# Designing a Minibinder for Ant19

A tyrosine sits on a loop of Ant19, a Streptomyces protein, just before a helix begins with a serine and a leucine. Together with a neighboring helix bearing a phenylalanine, they form the site addressed by this 90-residue minibinder.

Target sequence, possibly a single domain: MTDNLAAQSPSTSGDAEAAAEVVRRIWAQVLEVSPDSVDVHHSDFFEMGGYSLLALQAIGRILAEYGVDEVEAVEWEGELLNRLFENATPMTQAEFLAEKGCGTPSAANSTHV

Starting binder: SEEERRERERLRRELDDLERELERKKRELERSPRSGSRAYRLLIADAARAIEEIREYKRNIGEIPIERIEAYIQYVERFLDIIERQLEAA

In silico complex, binder last:
């Protein structure tokens, strides 16, 4: 008897796509560029003039957008930055957020910043 | 004011301490077998940038709003934590 384990959804691409738009907007804000200049699949945060301290600012805003509490945010910050060092695209951060179930921002944090 | 001057002197000393700690951590990253990795190269470059920014904050310590100096110190402290985590993970 074979269970259909392929029916499991290992990740939700809709959640990652929603998170990528949030990440793109926040990157544009911290880098002071147009959101249209940020390609979620190919733009590299550090090649666009970003640096580690600026990445921390961006990560902080992203986690606040999703209502992540301060204790958990500290834990996730390190992993997000580690992954960014390996592949510095918005999609890398979006995929982490989707893995954590954070595809859509919380309504309490739906403010323009 | 005299209170503001004392606070700026305290912040300058904190910036001195952070500059020295960044210099030590930068050397530790540079000496690591992982110094050629992307993560270490970025951290080394960013540590060098932070050191120069700290020097600029110190040169302008009397003119920069105290709140901005305090916020910058907090971000440098978080950056140092990240360097330390990278060094410990190796």
């Amino acid at each position: 008897m074979t269970d259909n384990l392929a029916a499991q959804s290992p990740s939700t691409s809709g959640d990652a796509e929603a998170a990528a738009e949030v990440v793109r907007r926040i990157w544009a804000q911290v880098l002071e560029v147009s959101p249209d200049s940020v390609d979620v699949h190919h733009s590299d945060f550090f090649e666009m003039g970003g640096y580690s301290l600026l990445a921390l600012q961006a990560i902080g805003r992203i986690l606040a957008e999703y209502g992540v509490d301060e204790v958990e945010a500290v834990e996730w910050e390190g992993e997000l930055l580690n992954r960014l060092f390996e592949n510095a695209t918005p999609m890398t951060q979006a995929e982490f957020l989707a893995e954590k179930g954070c595809g859509t921002p919380s309504a309490a944090n739906s403010t323009h910043v | 004011s005299e209170e503001e001057r004392r606070e700026r002197e305290r912040l300058r000393r904190e910036l001195d301490d952070l500059e020295r700690e960044l210099e030590r951590k930068k050397r530790e990253l540079e000496r690591s077998p992982r110094s050629g990795s992307r993560a270490y190269r970025l951290l080394i470059a960013d540590a060098a940038r932070a050191i120069e920014e700290i020097r600029e904050y110190k040169r302008n310590i009397g003119e920069i709003p105290i709140e901005r100096i305090e916020a910058y110190i907090q971000y440098v402290e978080r950056f140092l934590d990240i360097i330390e985590r990278q060094l410990e993970a190796a």

All structures, and all verdicts on whether binding rises, falls or holds, are computed rather than measured. The binder meets the target with its second and third helices. Every swap is made in the binder, and each trial is compared with the parent, the best design so far.

## Trial 1: Arginine 38 to serine, arginine 78 to phenylalanine, arginine 85 to glutamine

Q: Arg38 on helix 2 and Arg78 on helix 3 form salt bridges with target Asp44 and Glu77, respectively, while binder Arg85 grazes target Val74 and Gly78. Is this variant a poorer predicted binder than the parent?

A: Yes, far poorer, with no reliable pose. Removing both salt bridges may be responsible, but the swaps cannot be judged separately.

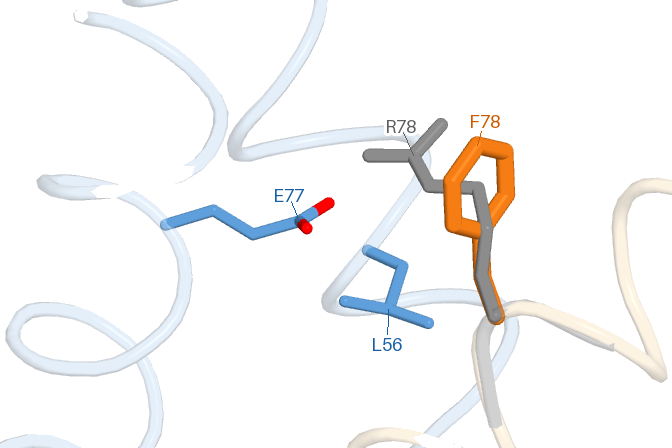
Arginine 78 to phenylalanine, laid onto the parent's pose near target Leu56 and Glu77, with the old side chain gray, the new one orange and target residues blue. The close-ups each come from a single predicted structure, whose polar contacts are dashed; some don't hold up in repeat predictions, and the text doesn't count them.

## Trial 2: Arginine 38 to valine

Q: Here only the partner of target Asp44 changes. True or false: predicted binding changes very little.

A: False; it deteriorates, and the binder cannot be placed with confidence. Valine presumably lacks the reach and polarity this position needs.

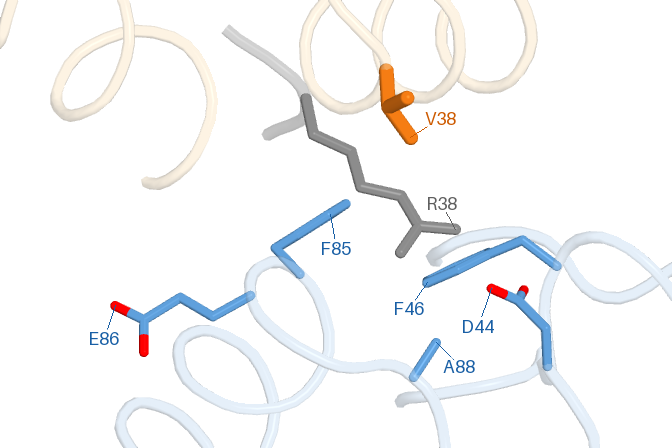
Arginine 38 to valine, with target Asp44, Phe46 and Phe85.

## Trial 3: Isoleucine 82 to tyrosine

Q: Ile82, on helix 3, rests against target Leu56 and Leu81. Does tyrosine leave the target more firmly bound in the model?

A: Yes, more firmly, and this becomes the parent. Tyr82 contacts target Gly78, Leu81 and Phe85 and hydrogen-bonds to target Asn82; binder Glu53 also gains a hydrogen bond to target Tyr51. A broad ring with a polar tip probably suits this mixed surface.

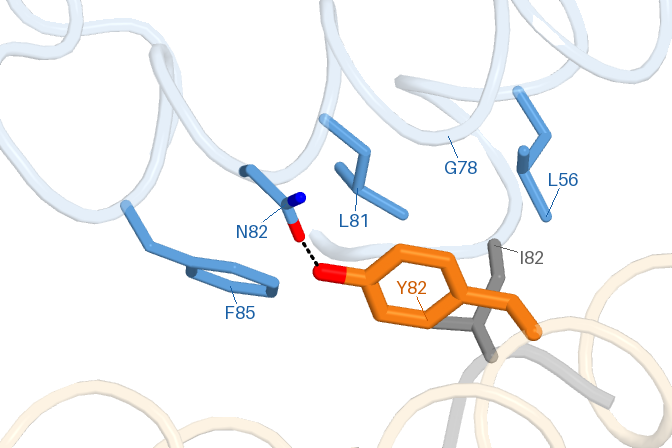
Isoleucine 82 to tyrosine, with target Leu56, Gly78, Leu81, Asn82 and Phe85.

## Trial 4: Tyrosine 72 to tryptophan

Q: Tyr72, on helix 3, only brushes target Leu53. Would the tryptophan variant be expected to bind less well?

A: No, comparable binding is predicted, and the parent stays. The larger ring finds no lasting contact, suggesting a peripheral position.

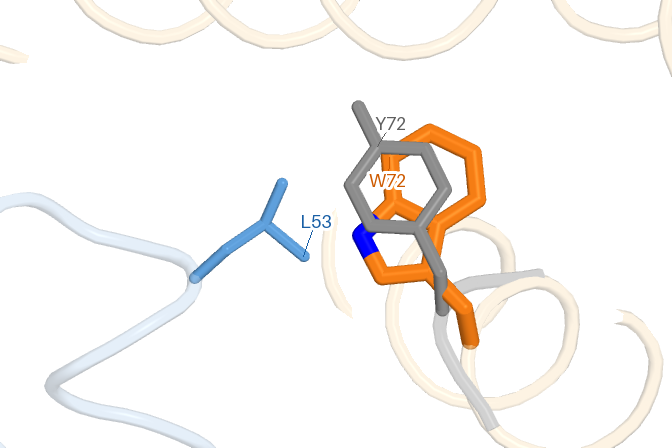
Tyrosine 72 to tryptophan, with target Leu53.

## Trial 5: Glutamate 53 to phenylalanine, tyrosine 75 to threonine, phenylalanine 79 to leucine

Q: Binder Glu53 hydrogen-bonds to target Tyr51. On helix 3, Tyr75 lies against target Leu56 and Gln57, and Phe79 covers target Ser52, Leu53 and Leu56. Is the variant a poorer predicted binder?

A: Yes, poorer. Phe53 touches target Tyr51 without the hydrogen bond, Thr75 reaches only target Leu53, and Leu79 loses target Ser52. Any of these losses could contribute.

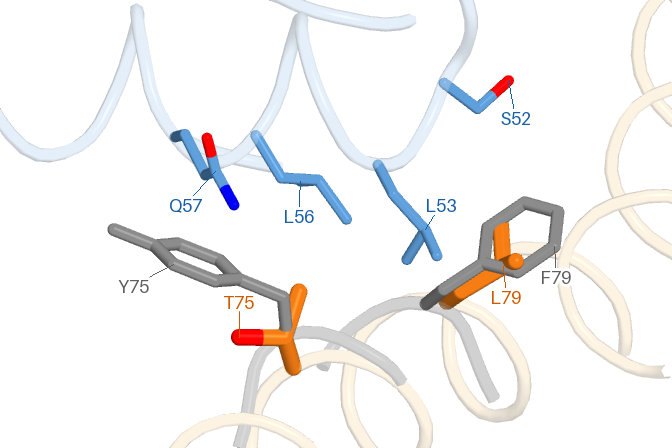
Phenylalanine 79 to leucine and tyrosine 75 to threonine, with target Ser52, Leu53, Leu56 and Gln57.

## Trial 6: Glutamine 86 to serine

Q: Gln86, late in helix 3, hydrogen-bonds to target Asn82. True or false: serine changes predicted binding very little.

A: True, and the parent stays. Serine loses the contact, which seems dispensable, perhaps because binder Tyr82 also engages that asparagine.

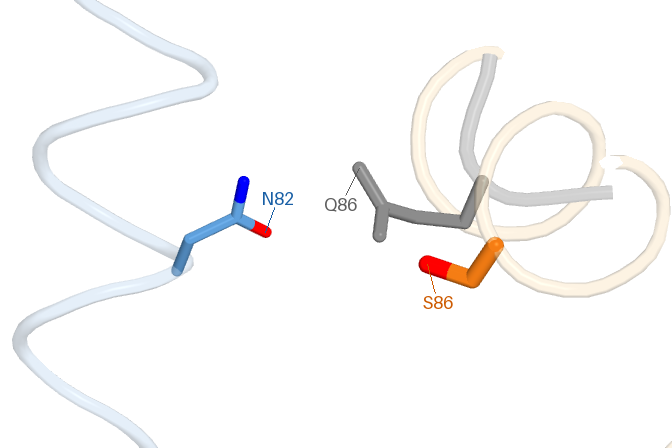
Glutamine 86 to serine, with target Asn82.

## Trial 7: Aspartate 46 to phenylalanine

Q: Asp46, on helix 2, sits against target Tyr51 and Ser52, hydrogen-bonding to the serine's side chain and backbone. Is phenylalanine expected to hold the target more firmly?

A: No, far less firmly, and no convincing pose emerges. A carboxylate is well suited to accepting hydrogen bonds at the start of a helix; a bulky ring likely leaves those donors unsatisfied.

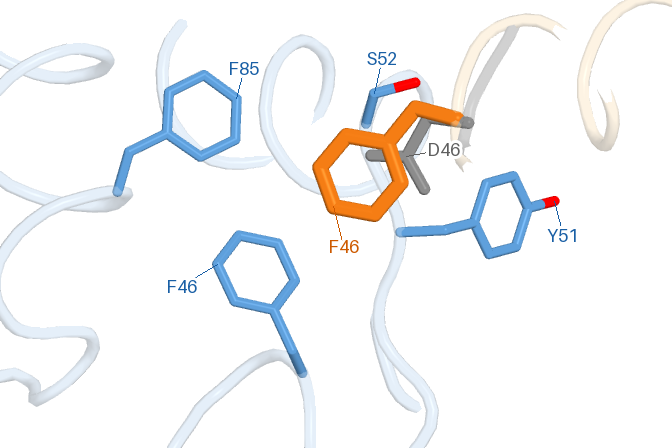
Aspartate 46 to phenylalanine, with target Phe46, Tyr51, Ser52 and Phe85.

## Trial 8: Glutamate 52 to arginine

Q: Glu52, on helix 2, has no persistent target contact. With its charge reversed, would the variant be expected to bind less well?

A: No, better binding is predicted, and the swap is carried forward. Arg52 makes no steady contact either, so the contacts do not explain the gain.

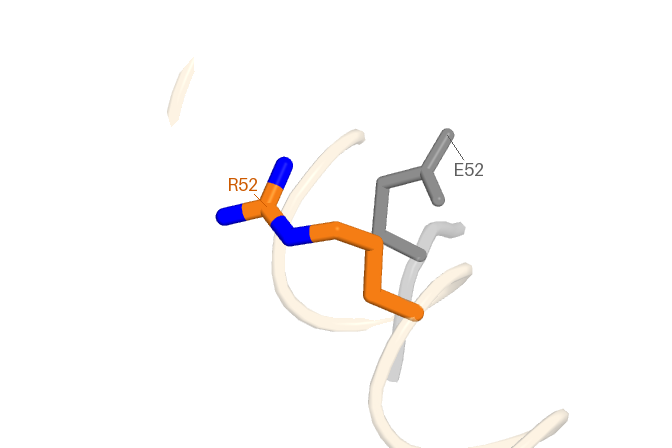
Glutamate 52 to arginine, with no target residue near enough to draw.

## Trial 9: Leucine 42 to phenylalanine

Q: Leu42, on helix 2, nestles against target Phe46 and Phe85. Is the phenylalanine variant a poorer predicted binder?

A: Yes, poorer. It touches the same two rings, leaving the cause unclear.

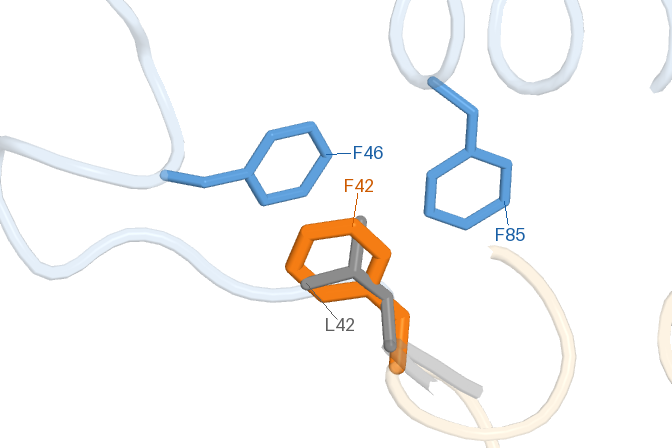
Leucine 42 to phenylalanine, with target Phe46 and Phe85.

## Trial 10: Leucine 42 to tyrosine

Q: The same leucine, beside the same target rings, now becomes tyrosine. True or false: predicted binding changes very little.

A: True, and the parent stays. Tyr42 keeps both contacts, though binder Arg38 loses its salt bridge. Ring size alone therefore seems unlikely to explain the previous result.

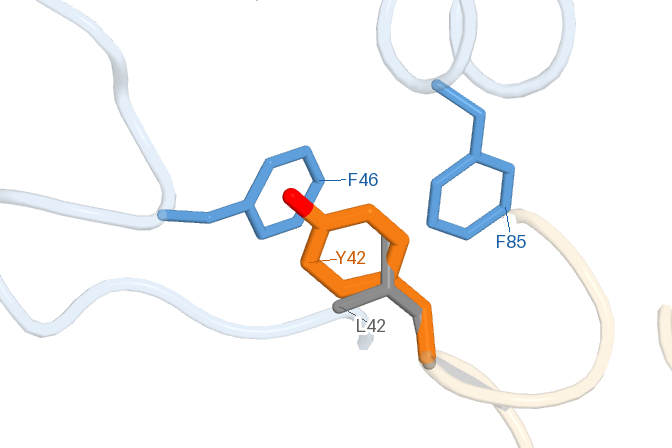
Leucine 42 to tyrosine, with target Phe46 and Phe85.

## Trial 11: Leucine 43 to valine, tyrosine 75 to threonine, arginine 78 to leucine

Q: Leu43, on helix 2, contacts target Phe85, Tyr75 meets target Leu56 and Gln57, and Arg78 pairs with target Glu77. Do these swaps give a firmer predicted hold?

A: No, a looser one. Val43 and Thr75 keep those partners, the threonine adding target Leu53, but Leu78 merely skims the surface. The missing salt bridge is a plausible cause, though not an isolated one.

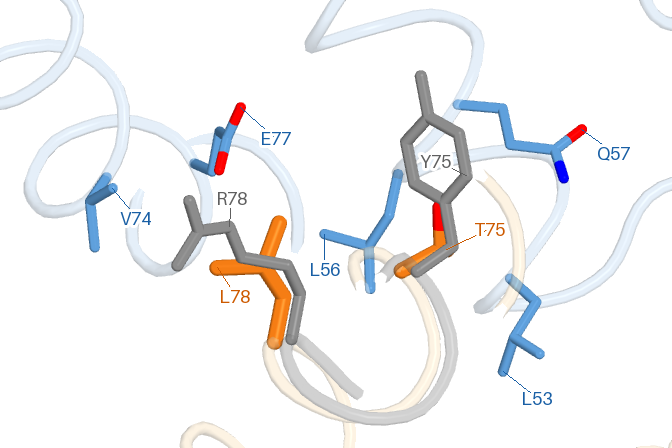
Tyrosine 75 to threonine and arginine 78 to leucine, with target Leu53, Leu56, Gln57, Val74 and Glu77.

## Trial 12: Tyrosine 75 to leucine

Q: Tyr75 still lies against target Leu56 and Gln57. Would the leucine variant be expected to bind less well?

A: No, far better binding is predicted, making this the parent. Leu75 settles against target Leu53 and Leu56. A compact, branched hydrocarbon probably fits these leucines better than a long ring with a hydroxyl.

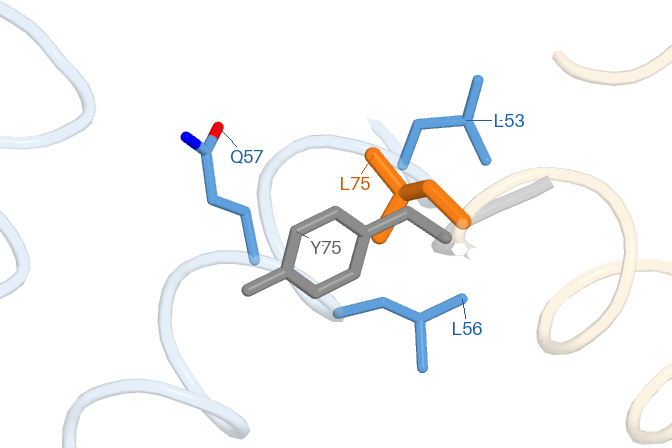
Tyrosine 75 to leucine, with target Leu53, Leu56 and Gln57.

## Trial 13: Leucine 43 to serine, leucine 75 to methionine, phenylalanine 79 to tryptophan

Q: Leu43 touches target Phe85, while Leu75 and Phe79 share target Leu53 and Leu56, with Phe79 also reaching target Ser52. Is the variant a poorer predicted binder?

A: Yes, far poorer. Ser43 hardly reaches target Phe85, and binder Gln86 loses its hydrogen bond. Met75 and Trp79 keep the old partners, though perhaps with a worse fit; the blame cannot be divided.

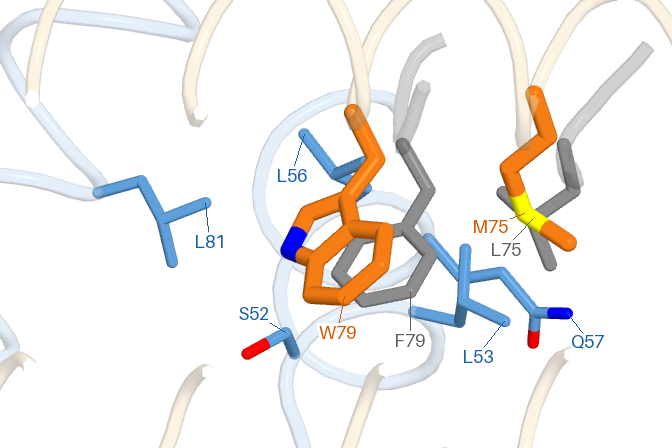
Phenylalanine 79 to tryptophan and leucine 75 to methionine, with target Ser52, Leu53, Leu56, Gln57 and Leu81.

## Trial 14: Leucine 43 to valine, aspartate 46 to phenylalanine, tyrosine 82 to leucine

Q: Leu43 and Tyr82 both contact target Phe85, while Tyr82 hydrogen-bonds to target Asn82 and Asp46 to target Ser52. True or false: predicted binding changes very little.

A: False; it deteriorates sharply, without a trustworthy pose. The aspartate swap did this alone in trial 7, so we learn little about the others.

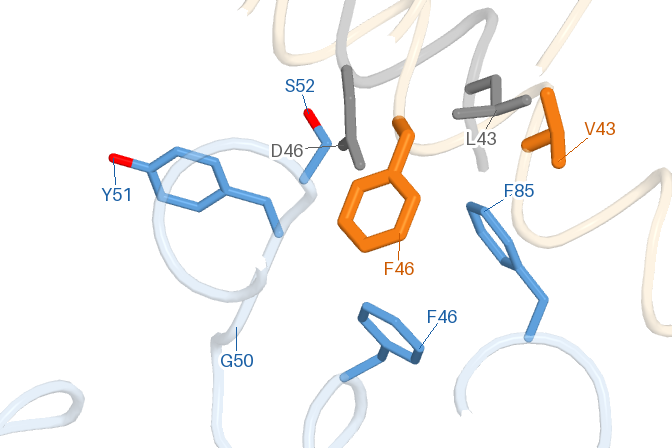
Aspartate 46 to phenylalanine and leucine 43 to valine, with target Phe46, Tyr51, Ser52 and Phe85.

## Trial 15: Alanine 39 to leucine, leucine 42 to phenylalanine, tyrosine 72 to leucine

Q: On helix 2, Ala39 touches target Phe85 and Leu42 touches target Phe46 and Phe85; Tyr72 now rests on target Leu53. Is the variant expected to bind more firmly?

A: Yes, and all three swaps carry forward. Leu39 and Phe42 contact target Phe85, while Leu72 only grazes target Leu53. Binder Ala50 and Val76 pick up that leucine, and binder Arg49 hydrogen-bonds to the backbone of target Gly49. The Arg38 salt bridge and Gln86 hydrogen bond disappear.

The binder may have reseated slightly. No single swap earns the credit, and Phe42, unfavorable alone, is a reminder that context matters.

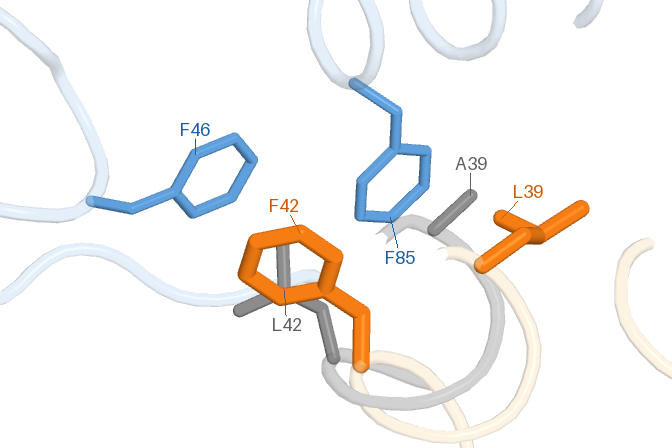
Leucine 42 to phenylalanine and alanine 39 to leucine, with target Phe46 and Phe85.

## Trial 16: Leucine 75 to methionine

Q: In this parent, Leu75 contacts target Leu56 and Gln57. Would the methionine variant be expected to bind less well?

A: Yes, much weaker binding is predicted. Met75 trades target Leu56 for Leu53, and binder Arg78 gains contact with target Glu77. Leucine and methionine are both hydrophobic, so leucine's branched shape probably matters.

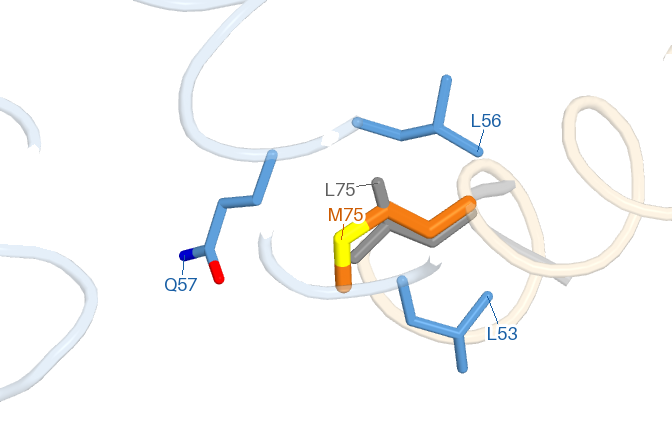
Leucine 75 to methionine, with target Leu53, Leu56 and Gln57.

## Trial 17: Phenylalanine 79 to alanine

Q: Phe79 spans target Ser52, Leu53 and Leu56. Is the alanine variant a poorer predicted binder?

A: Yes, far poorer, and its placement becomes uncertain. Removing the ring likely leaves a hollow in the middle of the interface.

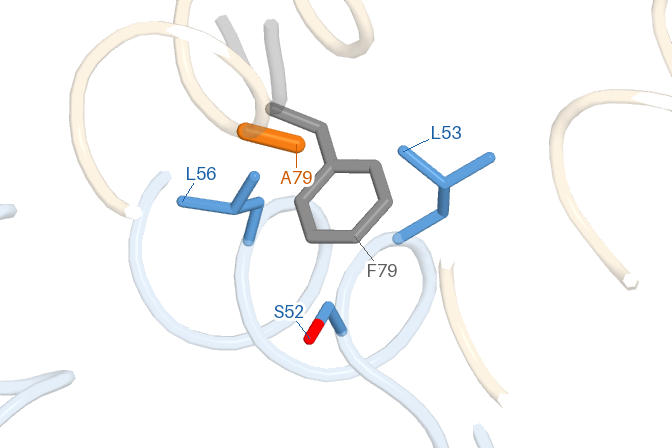
Phenylalanine 79 to alanine, with target Ser52, Leu53 and Leu56.

## Trial 18: Arginine 49 to valine

Q: Arg49, on helix 2, lies along target Tyr51 and hydrogen-bonds to the backbone of target Gly49. True or false: valine changes predicted binding very little.

A: False; it deteriorates. Val49 keeps the tyrosine contact but loses the hydrogen bond. Valine is also short and a poor helix former, either of which could matter.

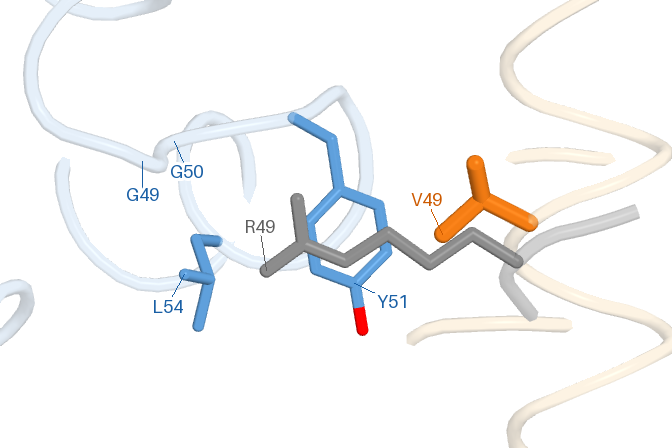
Arginine 49 to valine, with target Gly49, Gly50, Tyr51 and Leu54.

## Trial 19: Phenylalanine 42 to isoleucine, arginine 49 to glutamine, glutamate 63 to arginine

Q: Phe42 contacts target Phe85, Arg49 engages target Gly49 and Tyr51, and Glu63, on helix 2, has no steady partner. Do these swaps give a firmer predicted hold?

A: No, about as firm, so the parent stays. Ile42 keeps target Phe85, Gln49 keeps only target Tyr51, and Arg63 finds no partner. Unless the other swaps compensate, the backbone hydrogen bond seems optional, and valine's trouble may have been its shape.

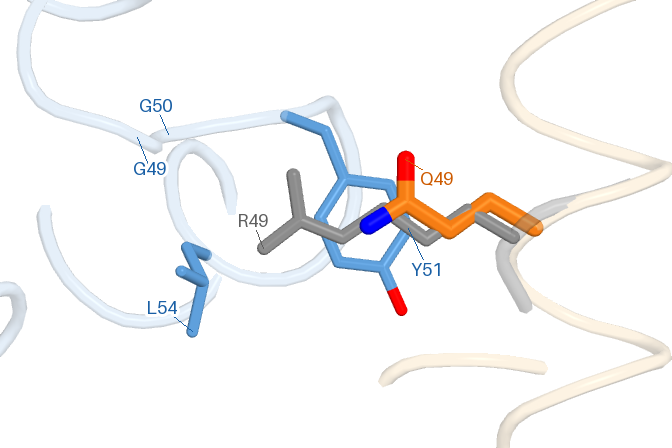
Arginine 49 to glutamine, with target Gly49, Gly50, Tyr51 and Leu54.

## The resulting design

The best design comes from trial 15. It carries Leu39, Phe42, Arg52, Leu72, Leu75 and Tyr82, has a confidently modelled interface, and is predicted to bind far better than the start.

Final binder: SEEERRERERLRRELDDLERELERKKRELERSPRSGSRLYRFLIADAARAIREIREYKRNIGEIPIERIEALIQLVERFLDYIERQLEAA

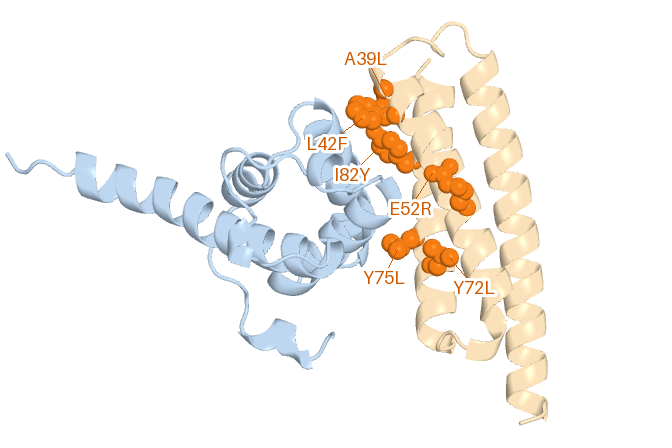
The final complex, with the target pale blue, the binder pale orange and side chains that differ from the start as orange spheres.

## What Ant19 wants from a binder

The predictions favor a hydrophobic center with well-placed polar anchors. Binder Asp46 holds target Ser52 by both side chain and backbone. Beside it, binder Phe79 and Leu75 cover the patch around target Leu53 and Leu56, with a ring favored at 79 and a branched leucine at 75.

Target Phe85 is best surrounded by nonpolar side chains at binder positions 39, 42 and 43, together with binder Tyr82, whose hydroxyl can also engage target Asn82. At the edges, the models favor long polar residues: binder Arg38, which finally hydrogen-bonds to the backbone of target Phe85, and binder Arg49 and Glu53 beside target Tyr51. Binder Arg52 helps for reasons the contacts leave open, while positions 72 and 86 appear tolerant.

The predictions argue against phenylalanine at binder position 46, alanine at 79, methionine at 75, and valine at 38 or 49.